The target is a DUF1492 domain-containing protein from Candidatus Pseudoruminococcus.

Target sequence, possibly one domain of the protein: MTAKEYLMRIRNLDGFINAKIKEKSELEKQMTCLKSVQFGEKVKTSCSDNAQKTIDKIIDMRNEIDEEIDKLVDLKREVREKINRLSDNRFKSVLIDYYINGMTFDEIAEDIKYSRIHTIRIYGNALDVFEKMILNDIE

Starting nanobody, numbered sequentially along the chain: QVQLQESGGGLVEAGGSLRLSCLGSGLAPFLLSMGWFRQAPGKEREFVASIRFFGGSTNYADSVKGRFTISRDNAKNTVYLQMSSLKPEDTAVYYCAGKGFLGRIVWGQGTQVTVSS

Backbone model:
Amino acid sequence: MTAKEYLMRIRNLDGFINAKIKEKSELEKQMTCLKSVQFGEKVKTSCSDNAQKTIDKIIDMRNEIDEEIDKLVDLKREVREKINRLSDNRFKSVLIDYYINGMTFDEIAEDIKYSRIHTIRIYGNALDVFEKMILNDIE
Amino acid sequence: QVQLQESGGGLVEAGGSLRLSCLGSGLAPFLLSMGWFRQAPGKEREFVASIRFFGGSTNYADSVKGRFTISRDNAKNTVYLQMSSLKPEDTAVYYCAGKGFLGRIVWGQGTQVTVSS
């Protein structure tokens, strides 16, 4: 496995984090509906009759989702800290923007005021330096 | 989160062989290396073997070189320790360990290996 392949897995974590946030939002909607039933308010017919036990289970599920999101965010933070150990500011910016912030090369090029082709060249050089750094730090 | 689960421990006669397995789940694909440590009763935990995920290089403790082999199946997120020519002094709880970017170590629950004379 190369450093590029590993960092691409990190870039792909945004999709998993977003999916977990959506799952949490759906649980919060269910809990709001169930609390309305519990207090005798008129609600959608899809609400559960066993509101309190169901609310407790939903709270547990929400807390588990929050813990999972926190661990994914912490993993991204660890990788960001490793990239920030590079000495060249252009290398740091391009790797963070691409792999951590999920930006396209066009967006990065606008931000750093270089051409797309030059931005991709900086990216390739940054990857090479980063790979050498993590190989020296392993173990 | 990373979870490591060992298996394959047991009782074996001196000169025998065992294969330990360590299954990684959750964020285990994001580890940079995995390895094995062991702890005999009343002793400190000691390094046995490791494998780096980048480049696949292996390291062994001098006490196990030539007898133990570490390997990895990336598709299964599993690391193996093939133990051969076992000696009574190899008796210990064997722990799987994984290491991430910032040097954090994750430990498995351990599996007992007992080598009878």

Every structure and binding outcome described here was computed rather than measured.

The first step, F101L, gave a better predicted binder. The starting nanobody had no reliable placement on the target, but with leucine at this CDR3 position it settled into one, with L101 against target Y6, V79 and K82. A smaller, flexible hydrophobic side chain may have fitted among them more easily than a rigid ring. This became the best design so far.

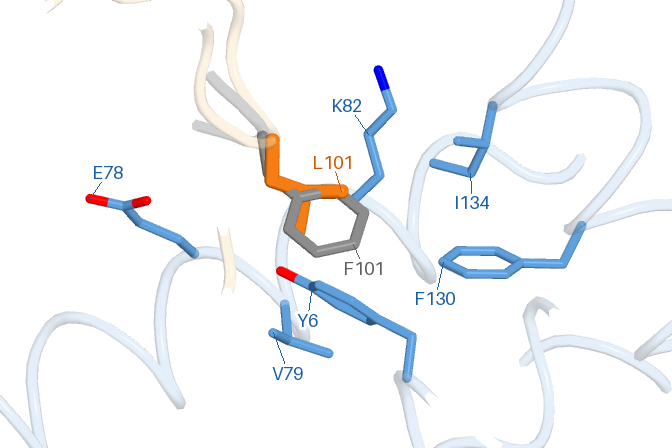
F101L beside target Y6, V79 and K82, with the old side chain in gray, the new one in orange and target residues in blue. Only one of the repeated predictions is pictured each time, with dashes for its possible hydrogen bonds; the text goes by what most predictions agree on, which may be fewer bonds.

The next step made F30L. The predicted outcome was a large loss of affinity. In CDR1, F30 had rested on target Y6, R9, I10, L13 and L75 while its backbone hydrogen-bonded to Y6. With leucine, the complex could no longer be modelled with confidence, suggesting that this broad patch needed an aromatic face as well as hydrophobicity. F30 stayed.

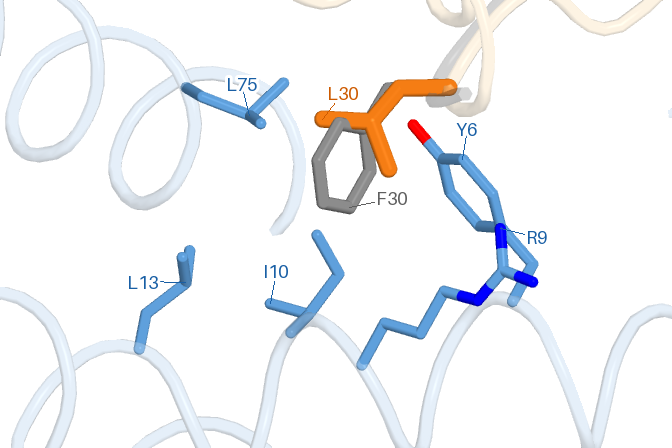
F30L with target Y6, R9, I10, L13 and L75.

Once L101Y was made, the modelled interaction was severely undermined. Leucine's contacts with target Y6, V79 and K82 gave way to an uncertain binding mode. Tyrosine, like the original phenylalanine, probably suited this site less well than a compact aliphatic group, and leucine was retained.

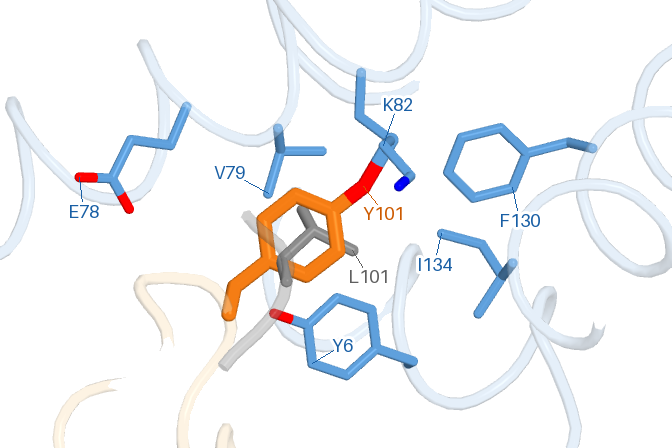
L101Y with target Y6, V79, K82 and I134.

The variant F30W+R52K brought a predicted gain in affinity. W30 preserved the backbone hydrogen bond to target Y6 and the packing on Y6, R9, I10 and L75, though it no longer reached L13. In CDR2, K52 still lay against target I138 but lacked the arginine's salt bridge to E139. Binder F54 gained a contact with target E131, while contacts with target M1 and K71 were lost. These changes did not readily explain the gain, and neither mutation could be credited alone. Both were carried forward.

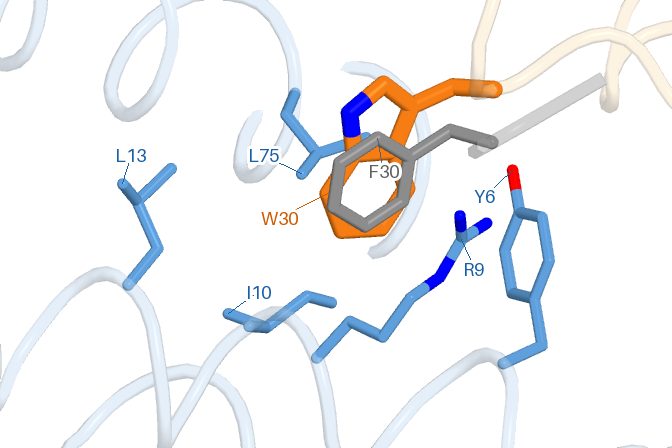
F30W with target Y6, R9, I10 and L75.

The P29G+F53A+F54I+G100K variant probably bound the target better still. Where proline had only grazed target R9, G29 made a backbone hydrogen bond to it. A53 and neighbouring G55 formed backbone-to-backbone hydrogen bonds with target M1, and I54 covered the same target residues as phenylalanine had: T2, A3, Y6, E131, I134 and L135. K100 added a salt bridge to target E78, which binder L101 now also touched while leaving Y6 and I134. Smaller side chains may have let the loops approach closely enough for backbone bonding, although the individual contributions were not separated. All four mutations entered the best design so far.

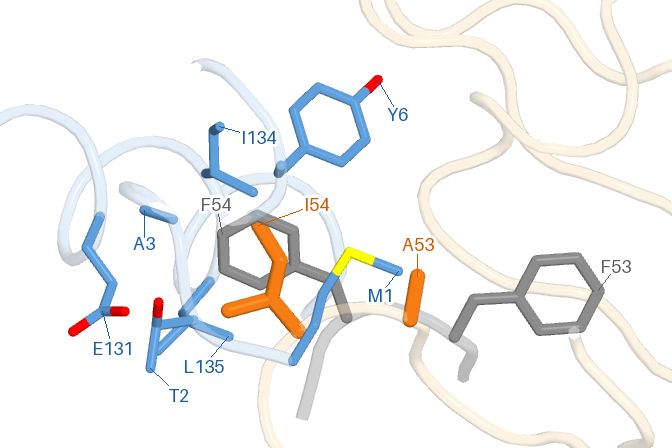
F54I and F53A with target M1, T2, A3, Y6, E131, I134 and L135.

L27Q+L101W gave a much worse predicted binder. Q27 lay against target K71, as leucine had. W101 reached further than L101, adding target Y6, F130 and I134 and a hydrogen bond to Y6, but it lost the backbone hydrogen bond to K82. Binder K100 also lost its salt bridge to target E78, and binder L102 its packing on K82. The large ring may have gained its contacts at its neighbours' expense, though Q27 could have shared the blame. The pair was discarded.

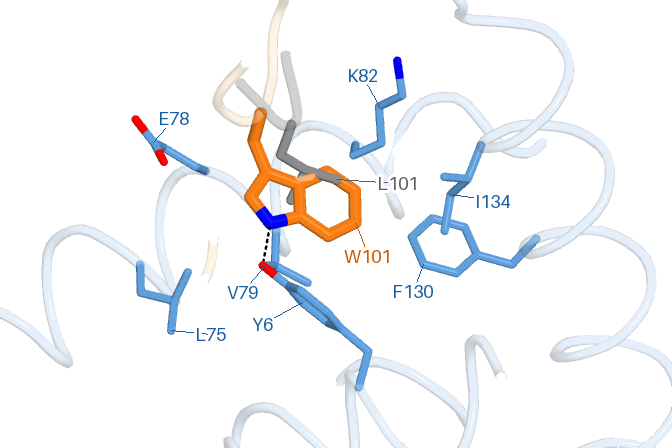
L101W with target Y6, E78, V79, K82, F130 and I134.

For S33D, the predicted outcome was a steep loss of affinity. Serine had only brushed target I138; aspartate made no lasting contact, and binder K52 came away from I138. A carboxylate was plausibly unwelcome beside that hydrophobic residue and the acidic D137 of the target. Serine stayed.

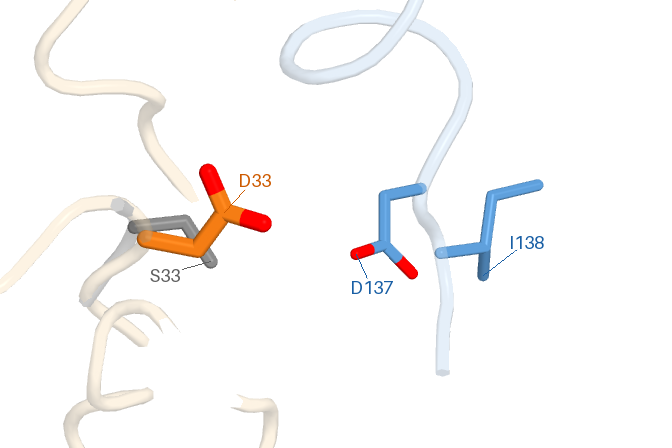
S33D with target D137 and I138.

Once L32V was made, the modelled interaction was strengthened. Valine touched the same target residues as leucine, Y6, I134 and I138, and binder L101 regained its contact with I134. Shortening one side chain may have allowed both loops to close around that isoleucine. V32 joined the best design so far.

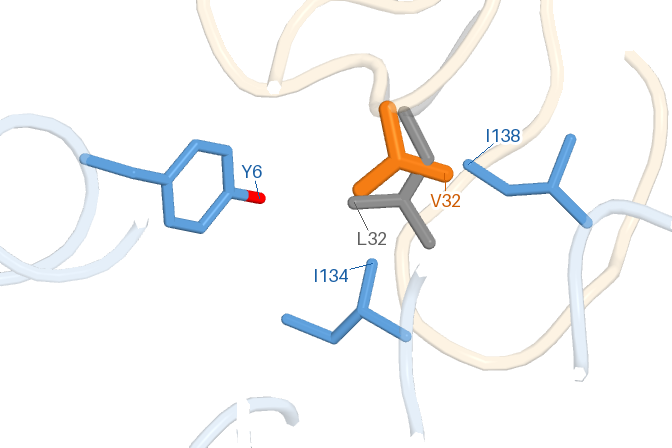
L32V with target Y6, I134 and I138.

The variant L27Y+L102F showed a large predicted loss of affinity. L27 had lain on target K71 and L75, and L102 on target E78, E81 and K82, presumably using the hydrocarbon stems of the charged side chains. With both leucines replaced by rings, no dependable complex emerged. Either ring might have been too bulky, and neither was kept.

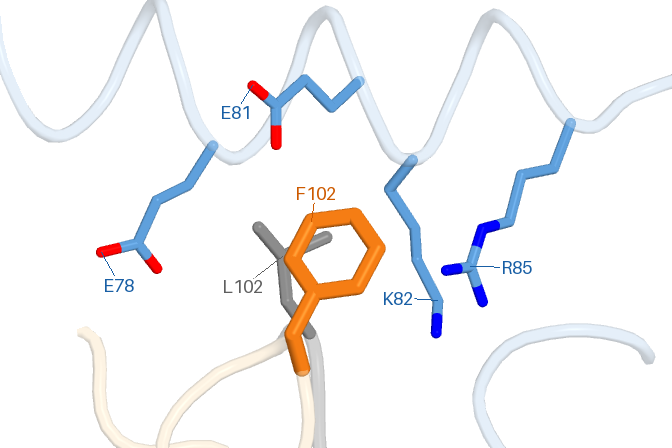
L102F with target E78, E81, K82 and R85.

The A53Y+G55A variant probably bound the target far less well. Both positions kept their backbone hydrogen bonds to target M1, and A55 added packing on L135. However, binder I54 lost target T2 and A3, and binder V32 lost I134. Extra bulk on either side of I54 may have shifted the loop, at a cost that new backbone bonds from CDR3 to target E78 did not repay. A53 and G55 remained.

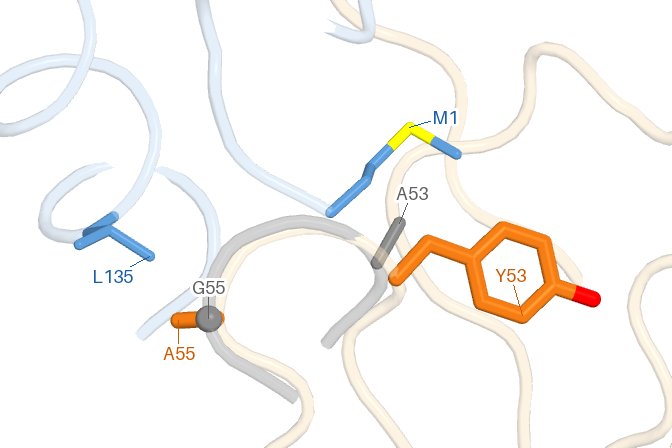
G55A and A53Y with target M1 and L135.

W30F+L101F, which restored two starting residues, gave a much worse predicted binder. F30 added target I10 and L13 to the contacts of W30, and F101 added Y6, E78 and F130 while losing the backbone hydrogen bond to K82. Elsewhere, binder V32 lost target I134, I54 lost target E131, and K52 exchanged a salt bridge with target E139, present in the best design so far, for a hydrogen bond to the L135 backbone. The result agreed with the earlier preference for L101, though it did not isolate position 30. Both reversions were dropped.

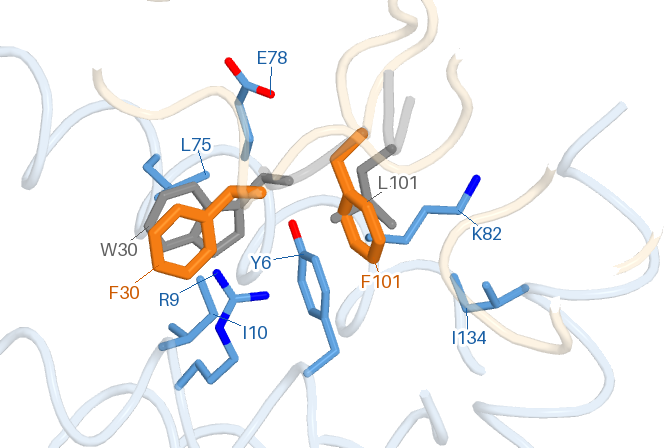
L101F and W30F with target Y6, R9, I10, L75, E78, K82 and I134.

The next step combined K52T+G55T+L101D+L102N. The predicted outcome was a large loss of affinity, and the nanobody had no convincing placement. The mutations removed the lysine that paired with target E139, added bulk beside target M1, and put short polar groups where two leucines had flanked target K82. Lost hydrophobic packing was a likely cause, but could not be singled out. None was adopted.

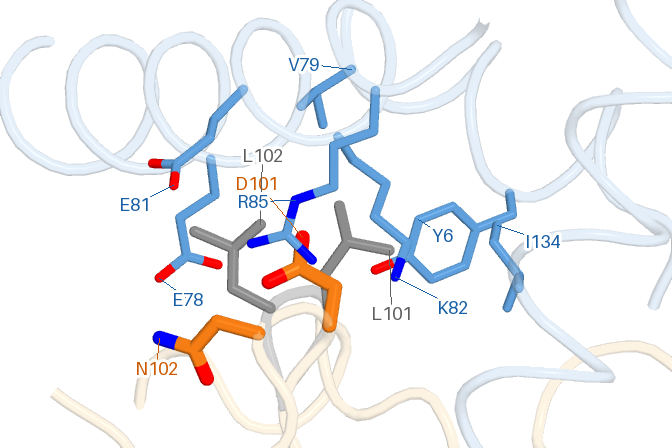
L101D and L102N, laid onto the earlier design's pose, with target Y6, E78, V79, E81, K82 and I134.

Once S57G was made, the modelled interaction stayed about as strong as in the best design so far. Neither residue made a persistent contact with the target, so the serine side chain apparently mattered little. With nothing gained, S57 was kept.

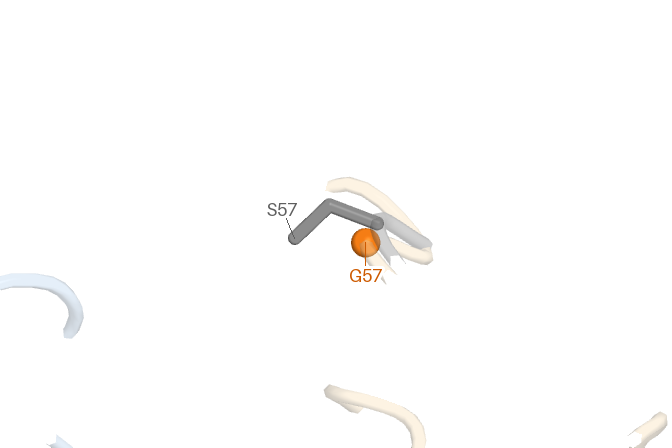
S57G, with no target residue near enough to be drawn.

The variant W30Q showed a sharp fall in predicted affinity. Glutamine retained the backbone hydrogen bond to target Y6 and the contact with L75, and even added a hydrogen bond to the K71 backbone. It gave up the packing on Y6 and R9, however, while binder V32 and I54 lost target I134 and E131, respectively. A new polar bond apparently could not replace an aromatic surface, and W30 stayed.

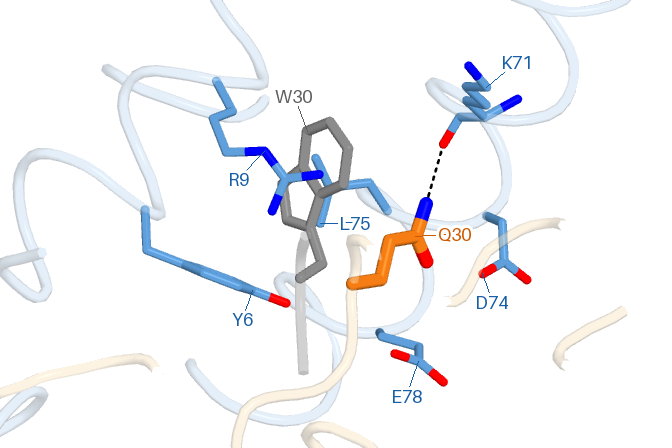
W30Q with target Y6, R9, K71 and L75.

The V32P+I54L+G55K+L102K variant probably bound the target much more weakly. Its binding mode was uncertain, leaving no new contacts to compare. Proline might have distorted CDR1 near target I134, leucine might have fitted the site of I54 differently, and the lysines might have crowded target M1 or repelled target K82. All four mutations were set aside.

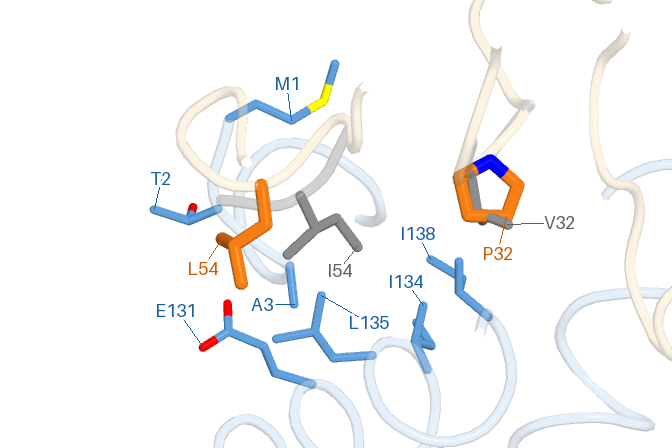
I54L and V32P, laid onto the earlier design's pose, with target M1, T2, A3, E131, I134, L135 and I138.

W30E gave a far worse predicted binder. Tryptophan had covered target Y6, R9 and L75, whereas glutamate yielded no trustworthy complex, despite the possibility of pairing with R9. As with leucine and glutamine, the missing ring was a likely cause, here perhaps compounded by a charge against hydrophobic surface. W30 was retained.

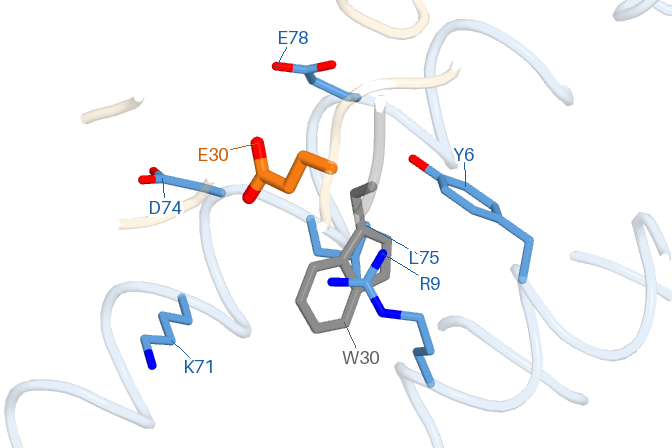
W30E with target Y6, R9, K71, D74, L75 and E78.

The best design overall carried P29G+F30W+L32V+R52K+F53A+F54I+G100K+F101L. It had a confidently modelled interface and was predicted to bind far better than the starting nanobody.

Final sequence: QVQLQESGGGLVEAGGSLRLSCLGSGLAGWLVSMGWFRQAPGKEREFVASIKAIGGSTNYADSVKGRFTISRDNAKNTVYLQMSSLKPEDTAVYYCAGKKLLGRIVWGQGTQVTVSS

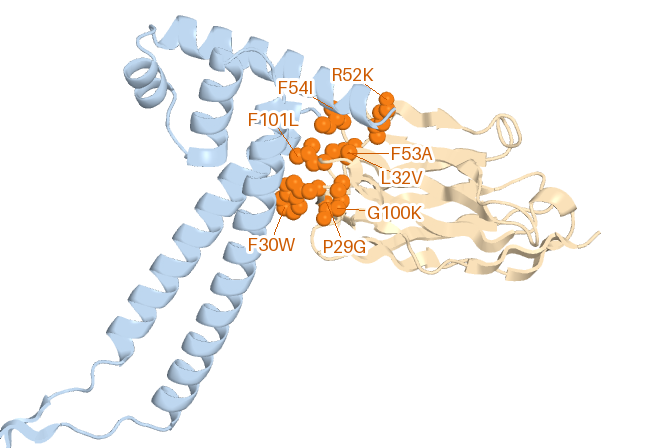
The whole final complex, with the target in pale blue, the binder in pale orange and side chains that differ from the start as orange spheres.

The predictions favored a binder with one large aromatic side chain among compact aliphatic ones. Position 30 needed the ring, tryptophan in the best design, over target Y6, R9 and L75. Valine at 32 and leucine at 101, each supported by a single mutation, met at target I134, while I54 spanned the target's N-terminal residues and its E131, I134 and L135. Leucines at 27 and 102 covered target K71 and L75, and target E78, E81 and K82, respectively, although replacements were tried only in combinations.

Around this core, the favored design had small residues at 29, 53 and 55, whose backbones bonded to target R9 or M1. Its K52 and K100 paired with target E139 and E78, and its K99 hydrogen-bonded to the backbone of target I138. The predictions argued against a non-aromatic residue at 30, an aromatic one at 101, aspartate at 33 and, less certainly, added bulk on either side of I54. They did not reward a side chain merely for touching more of the target, especially when its neighbours lost their hold.